Shaping a minibinder against a Paenibacillus flagellar protein

This site on a Paenibacillus flagellar protein mixes methionines and branched hydrophobic side chains with amides and charges. A binder must cover the greasy surface without stranding polar groups away from water. All structures here come from computer models, and the binding effects are predicted from them, not measured.

Target sequence: MSVQSLVNLLEQLDVAHKYMLDLAILKKKAVMDNNVDSLIRLMNQETKGMKQIELLEQQRVSEAQQFLQACGIKSQLNLTLTEISRLVFDIEDKQKLLQIQKQLSETMTQLKEANDLNQKLMEQSLSFIDYSLEVMVGRPNQEATYQHPSERNSGLGSRAGIFDSRA

Starting binder, 86 residues: MSSSEAKKKLKKYLEELLELLEEFQELLAESKKEKKDDDEDFKEDYKQFPRMSKLFIKIMIVNALVFKEFLKAFSEQQDASSDSDN

A model of the two together, with the target as the first chain:
């Protein structure tokens, strides 16, 4: 197979990751708004996008192995795209491969940053739920982990207050 | 009818909510441990984020049910009081 086939797969991977990045940006708003219907829809779209990425990655590994075999290299190791680029002698093909590698790497970094932010926003939203439970049911003040392993790990014991005294 | 049924549902949903919050913390700890071992393992992030999103959705739904049943239990106590107004 040709270098152009590998470049084409990497371009498809970049498009698929950009789609996931678009979904991550929409998910940020849905998390901040507590919009469950949007989150469900976005999760379904993410699942489909991840399946597409997995399929493209399998094809990319296969194409890279075929390229190495055509170069006379038996390899059981997955060479990096940088290492594969050193086996490409045509300057235009090498530049295309390195350019799309760089673009895909940048897209994947942006996607990781967006997902990390969404994880932090989910954590913050769940901390608010914990606080709301404390207000509603009278959980103990946390005093910054003043102790604790020793205790019950039970918010449940603290919640007994809602059932007995809040009347 | 009935403060008793609302309190029973409230207890059930509170227990479920606490279990889900614990599950989320465990999943979060798992995700952070894997990142530390493998900064460039983007594939693991893709597996973990859908699991986190699904669990987050469950937590949001159960939290809304907790709040709904709490308001019912409080409202029925007020209705019992105002019943003596009639």
């Amino acid at each position: 197979m040709s270098v152009q086939s590998l470049v084409n797969l990497l371009e498809q991977l970049d498009v698929a990751h950009k789609y996931m990045l678009d979904l991550a940006i929409l998910k940020k708003k849905a998390v901040m708004d507590n919009n469950v219907d949007s989150l469900i829809r976005l999760m379904n779209q993410e699942t489909k996008g991840m399946k597409q990425i997995e399929l493209l990655e399998q094809q990319r590994v296969s194409e890279a192995q075929q390229f190495l075999q055509a170069c006379g290299i038996k390899s059981q190791l997955n060479l990096t795209l940088t290492e594969i680029s050193r086996l490409v002698f045509d300057i235009e093909d090498k530049q295309k491969l390195l350019q799309i590698q760089k673009q895909l790497s940048e897209t994947m970094t942006q996607l990781k940053e967006a997902n990390d932010l969404n994880q932090k926003l989910m954590e913050q939203s769940l901390s608010f739920i914990d606080y709301s439970l404390e207000v509603m049911v009278g959980r103990p003040n946390q005093e910054a982990t003043y102790q604790h392993p020793s205790e019950r790990n039970s918010g449940l014991g603290s919640r007994a207050g809602i059932f007995d005294s809040r009347a | 009818m009935s403060s008793s049924e609302a309190k029973k549902k409230l207890k059930k949903y509170l227990e479920e909510l606490l279990e889900l919050l614990e599950e989320f913390q465990e999943l979060l700890a798992e995700s952070k441990k894997e990142k530390k071992d493998d900064d460039e393992d983007f594939k693991e992030d893709y597996k973990q984020f859908p699991r986190m999103s699904k669990l987050f959705i469950k937590i949001m739904i159960v939290n809304a049910l907790v709040f709904k049943e709490f308001l019912k239990a409080f409202s029925e106590q007020q209705d019992a009081s105002s019943d003596s107004d009639n």

Mutations are always in the binder, and the residues they touch are the target's. Each variant is built on and compared with the parent, the best design so far.

1. Problem: Phe42, on binder helix 2, rests against target His17, Met108 and Leu111. Does F42E impair binding? Solution: Yes, predicted binding is severely impaired, and the parent stays. The variant cannot be placed reliably on the target. Probably this largely hydrophobic patch needs a nonpolar partner and accommodates a carboxylate poorly.

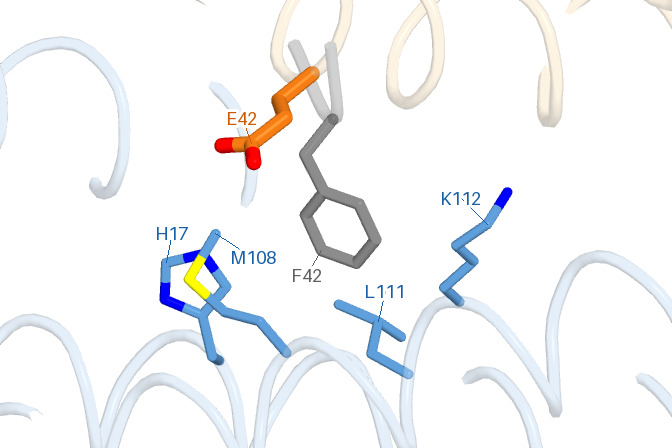
F42E is overlaid on the parent's pose near target His17, Met108, Leu111 and Lys112, with the old side chain gray, the new orange and target residues blue. Dashes in these pictures mark polar contacts in a single prediction; the text counts only contacts that most of the models share.

2. Problem: On helix 1, binder Leu14 grazes target Leu133 and Val137, while Leu17 meets Ile129 and Leu133. On helix 2, Pro50 touches target Met50, and Phe56 nestles among Val31, Leu39, Met122, Ser125 and Leu126. Would dropping L14E/L17W/P50M/F56V mean missing a better binder? Solution: No, drop it; predicted binding declines. The binder shifts, and Val56 keeps only Met122 and Leu126. Trp17 adds Asp130, Glu14 meets Val137, and the new methionine reaches target Met43 and Glu46. An underfilled pocket at position 56 is plausible, but no mutation is isolated.

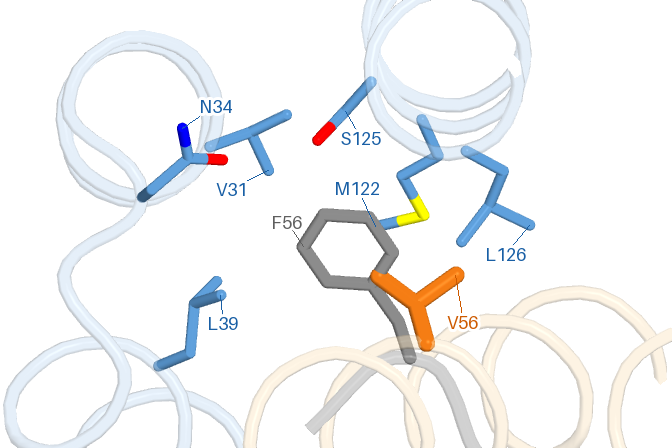
F56V is shown with target Val31, Leu39, Met122 and Leu126.

3. Problem: On helix 2, binder Pro50 touches target Met50, and Ile59 touches Leu126. Is P50I/I59M deleterious to binding? Solution: No, it is predicted to be neutral, so the parent stays. Ile50 meets Met43 instead, and Met59 retains Leu126. Binder Asp45 loses its salt bridge to Lys112 while Tyr46 changes some partners, so gains and losses may cancel.

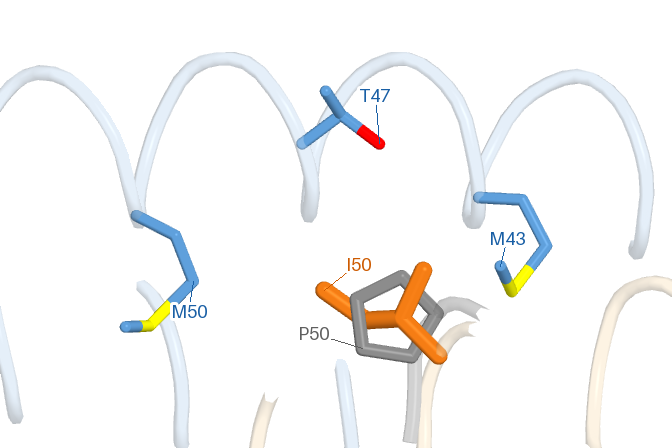
P50I is shown with target Met43, Thr47 and Met50.

4. Problem: Leu21, on binder helix 1, lies against target Leu126. Does L21M outperform the parent? Solution: Yes, it is predicted to bind better and becomes the parent. Met21 contacts Ile129 and Asp130 instead. Its flexible, unbranched chain probably fits this stretch of target helix more comfortably.

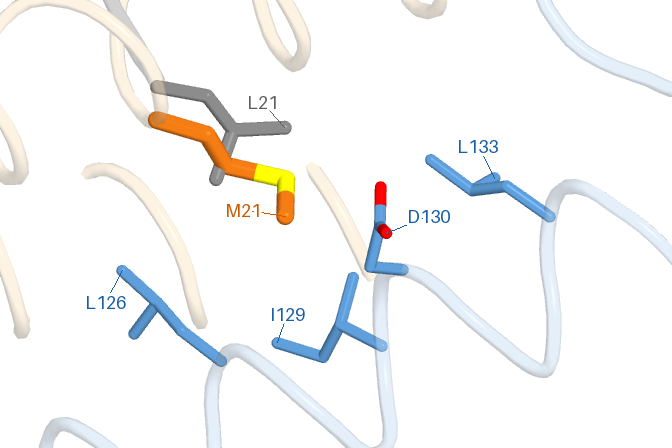
L21M is shown with target Leu126, Ile129, Asp130 and Leu133.

5. Problem: Binder Lys7, on helix 1, brushes target Phe163, and Phe56 fills the pocket around Leu39 and Met122. Would K7M/F56T hurt the binder's grip? Solution: Yes, modelled binding weakens sharply, and the variant is discarded. No dependable bound arrangement emerges. Small, polar threonine in a greasy pocket is the likelier cause, although K7M is not tested separately.

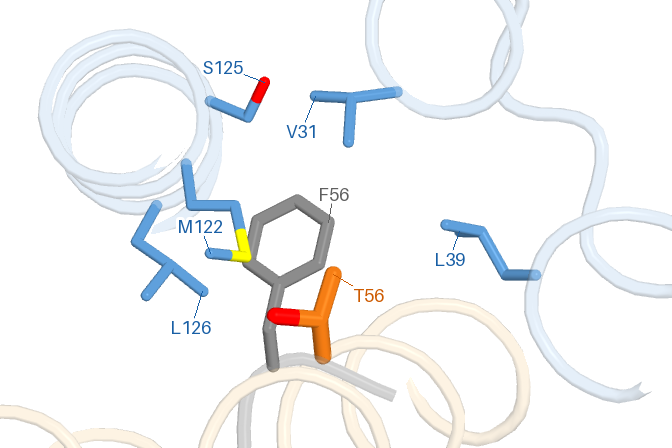
F56T is shown with target Val31, Leu39, Met122 and Leu126.

6. Problem: Binder Leu17 leans on target Leu133, and Phe56 occupies its pocket beside Ser125. Does L17K/F56Y impair binding? Solution: Yes, predicted binding falls steeply, and the parent stays. Lys17 forms a salt bridge with Asp130, but the binder shifts and its Met21 loses Ile129 and Asp130. Tyr56 keeps the pocket contacts and hydrogen-bonds to Ser125, so suspicion falls on lysine disturbing the packing of helix 1.

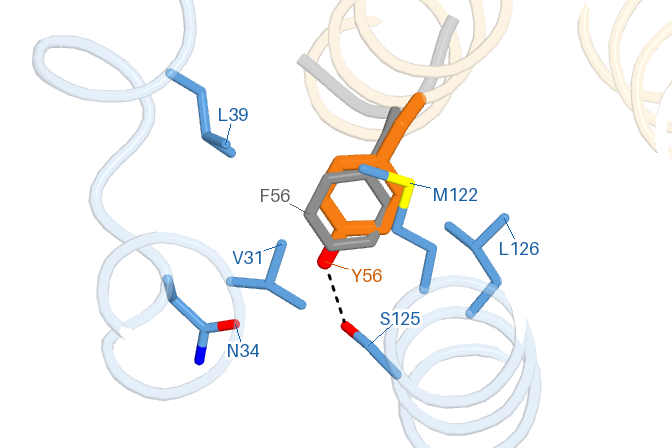
F56Y is shown with target Val31, Leu39, Met122 and Ser125.

7. Problem: Binder Lys11, on helix 1, has no lasting partner, while Ser53, on helix 2, hydrogen-bonds to target Lys27. I'm tempted to drop K11R/S53N; would I miss a better binder? Solution: No, expected binding is about the same, and the parent stays. Arg11 remains unengaged. Asn53 keeps the Lys27 bond, adds one to Glu46 and touches Met43, perhaps only repaying the cost of shedding water.

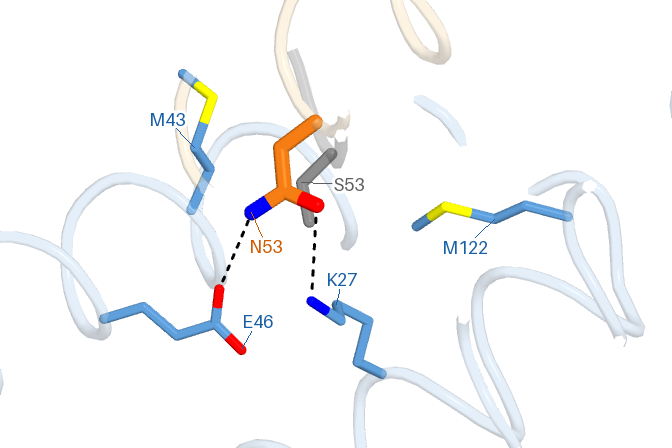
S53N is shown with target Lys27, Met43, Glu46 and Met122.

8. Problem: Binder Leu18, on helix 1, grazes target Leu133 and Arg139. On helix 2, Phe56 fills its pocket, Phe67 brushes Met136, and Phe70 meets Met136 and Phe163. Is L18W/F56Y/F67K/F70Y deleterious? Solution: No, it is predicted to be advantageous, and all four mutations carry forward. Tyr56 again adds a hydrogen bond to Ser125 while preserving the ring's packing. Trp18 skims Leu133, Lys67 has no stable partner, and Tyr70 keeps Met136. The hydroxyl at position 56 may help, but the credit cannot be assigned.

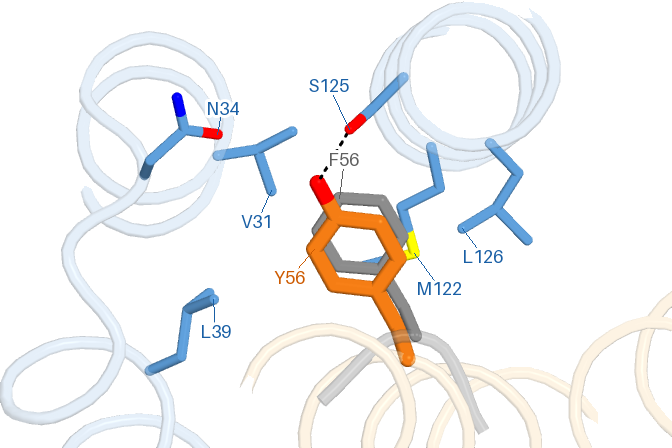
F56Y is shown with target Val31, Leu39, Met122 and Ser125.

9. Problem: Neither Lys7 nor Glu19, on binder helix 1, touches the target consistently. Does K7P/E19W outperform the parent? Solution: No, they are predicted to perform alike, and the parent stays. Binder Lys54 loses Met43, but neither new residue engages the target, which probably explains the indifference.

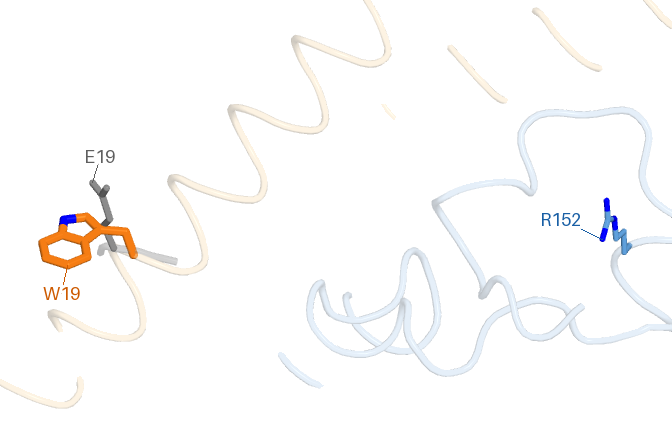
E19W is shown with target Arg152.

10. Problem: On helix 2, binder Lys43 lacks a regular partner, and Pro50 now only grazes target Met43. Would K43L/P50W hurt the grip? Solution: No, it is expected to improve it, and this variant becomes the parent. Leu43 reaches target Glu54, and Trp50 spreads across Met43, Glu46 and Met50. The binder shifts, its Tyr46 trading a hydrogen bond with His17 for one with Glu46. Covering methionines with a broad ring is a likely benefit, though both mutations may contribute.

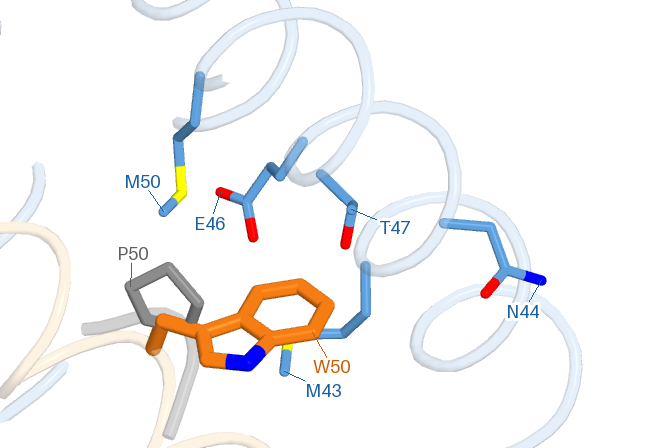
P50W is shown with target Met43, Glu46, Thr47 and Met50.

11. Problem: Binder Trp18 skims target Leu133 and Arg159. On helix 2, Met60 touches Asn34 and Asn63 touches Ile129, while loop residue Asp83 has no settled contact. Does W18Y/M60Q/N63F/D83S impair binding? Solution: No, predicted binding is left intact, and the parent stays. Tyr18 rests on Leu133, Gln60 hydrogen-bonds to Ser125, Phe63 adds Ser132 and Leu133, and Ser83 remains free. Binder Leu10 loses Phe163, but the contacts do not clearly explain the lack of gain.

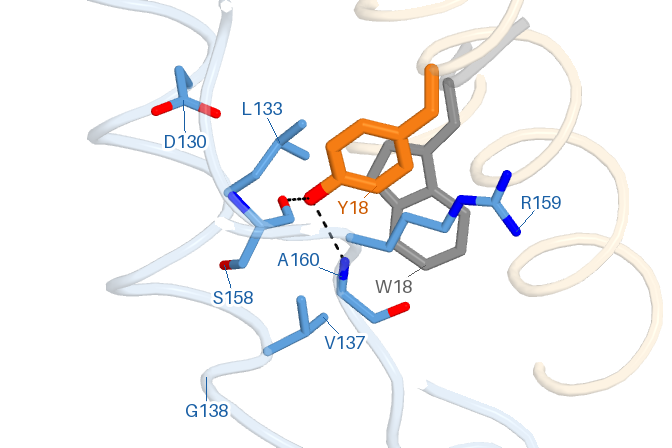
W18Y is shown with target Asp130, Leu133, Val137 and Arg159.

12. Problem: Leu28, on binder helix 1, lies against target Gln119 and Glu123. Would dropping L28E mean missing a better binder? Solution: No, computed binding is about the same, so it is dropped. The binder shifts, and Glu28 sits against Glu123 despite their like charges. Surrounding water may soften the repulsion.

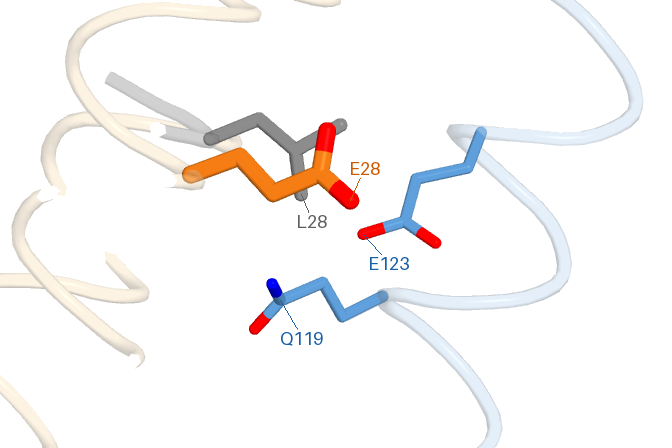
L28E is shown with target Gln119 and Glu123.

13. Problem: On helix 2, binder Phe49 contacts target Lys27, Asn115, Asn118, Gln119 and Met122, while Ile57 contacts Leu39, Ile40 and Met43. Is F49N/I57V deleterious? Solution: No, it is predicted to be neutral, and the parent stays. Asn49 keeps only Asn115, hydrogen-bonding to its backbone, and Val57 gives up Met43. Binder Trp50 gains a bond to the Met43 backbone, so polar interactions may offset lost packing.

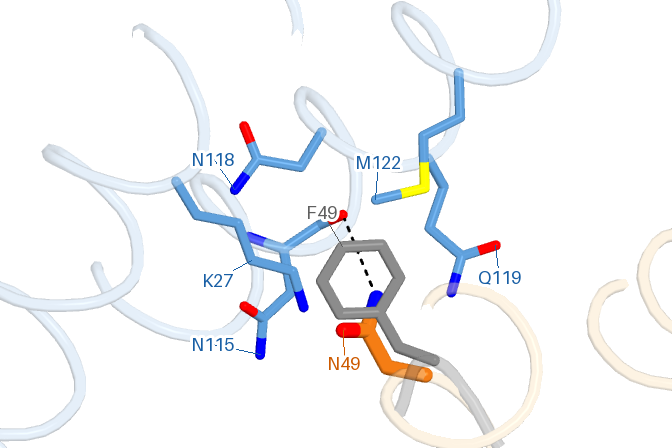
F49N is shown with target Lys27, Asn115, Asn118, Gln119 and Met122.

14. Problem: Along helix 2, binder Tyr46 touches target Met20, Met50, Leu111 and Asn115 and hydrogen-bonds to Glu46. Phe49 covers the amide-rich patch, Val66 grazes Leu133 and Met136, and Tyr70 meets Met136. Does Y46Q/F49M/V66T/Y70F outperform the parent? Solution: No, modelled binding is similar, and the parent stays. Gln46 keeps Met50 and Leu111 and hydrogen-bonds to Asn115, while Met49 loses only Lys27. Thr66 brushes Leu133, and Phe70 retains Met136. Flexible chains apparently can stand in for the rings at 46 and 49.

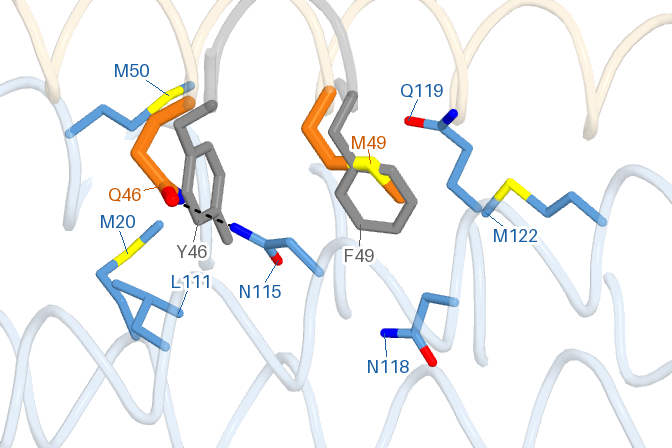
F49M and Y46Q are shown with target Met20, Met50, Leu111, Asn115 and Met122.

15. Problem: On helix 1, binder Phe24 touches target Leu126, and Leu28 meets Gln119 and Glu123. Trp50 covers Met43, Glu46 and Met50, and Ile57 meets Leu39, Ile40 and Met43. Would F24L/L28H/W50Y/I57M hurt the grip? Solution: Yes, predicted binding weakens greatly, and the variant is discarded. Leu24, Tyr50 and Met57 keep their partners, and Tyr50 even hydrogen-bonds to Thr47 and the Met43 backbone. However, His28 makes only glancing contact, the binder shifts, and its Tyr46 loses Asn115. These contacts do not explain so large a drop.

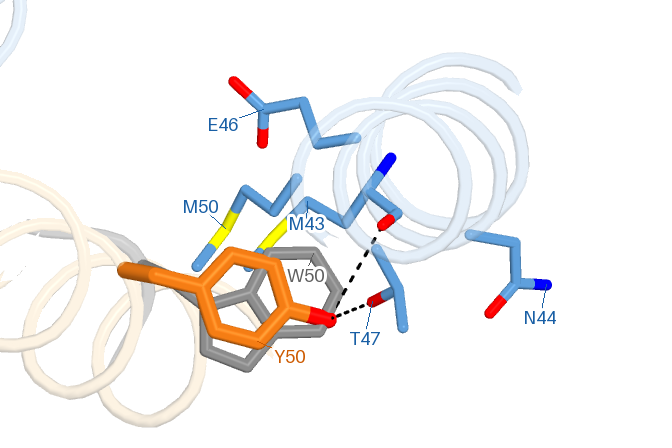
W50Y is shown with target Met43, Glu46, Thr47 and Met50.

The best design is variant 10, which carries L18W, L21M, K43L, P50W, F56Y, F67K and F70Y and is predicted to bind far better than the start.

Final sequence: MSSSEAKKKLKKYLEELWELMEEFQELLAESKKEKKDDDEDFLEDYKQFWRMSKLYIKIMIVNALVKKEYLKAFSEQQDASSDSDN

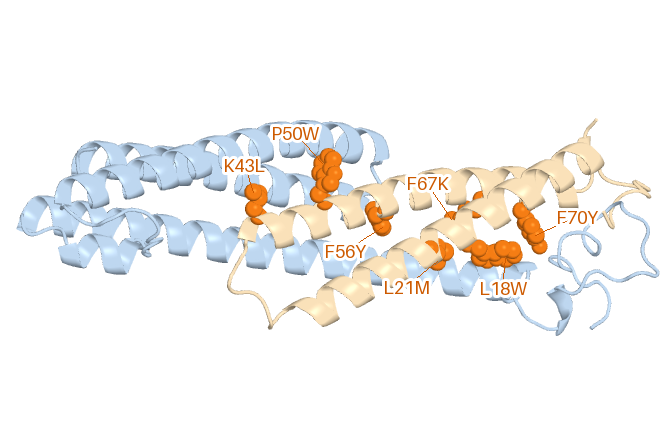
The final complex shows the target in pale blue, the binder in pale orange and the mutated side chains as orange spheres.

The predictions favor two binder helices with a largely hydrophobic face. On helix 2, they favor Phe42 against target Met108 and Leu111, and an aromatic ring at 56, where tyrosine can also bond to Ser125. Trp50 over the target's methionines is favored together with Leu43. On helix 1, they favor Met21 against Ile129 and Asp130, and probably leucine at 17. Binder positions 28, 46, 49 and 53 accept certain polar replacements without gain.

The predictions argue against glutamate at 42 and, from combined mutations, against small residues at 56, lysine at 17 and the F24L/L28H/W50Y/I57M set. Extra hydrogen bonds or salt bridges do not by themselves ensure better predicted binding.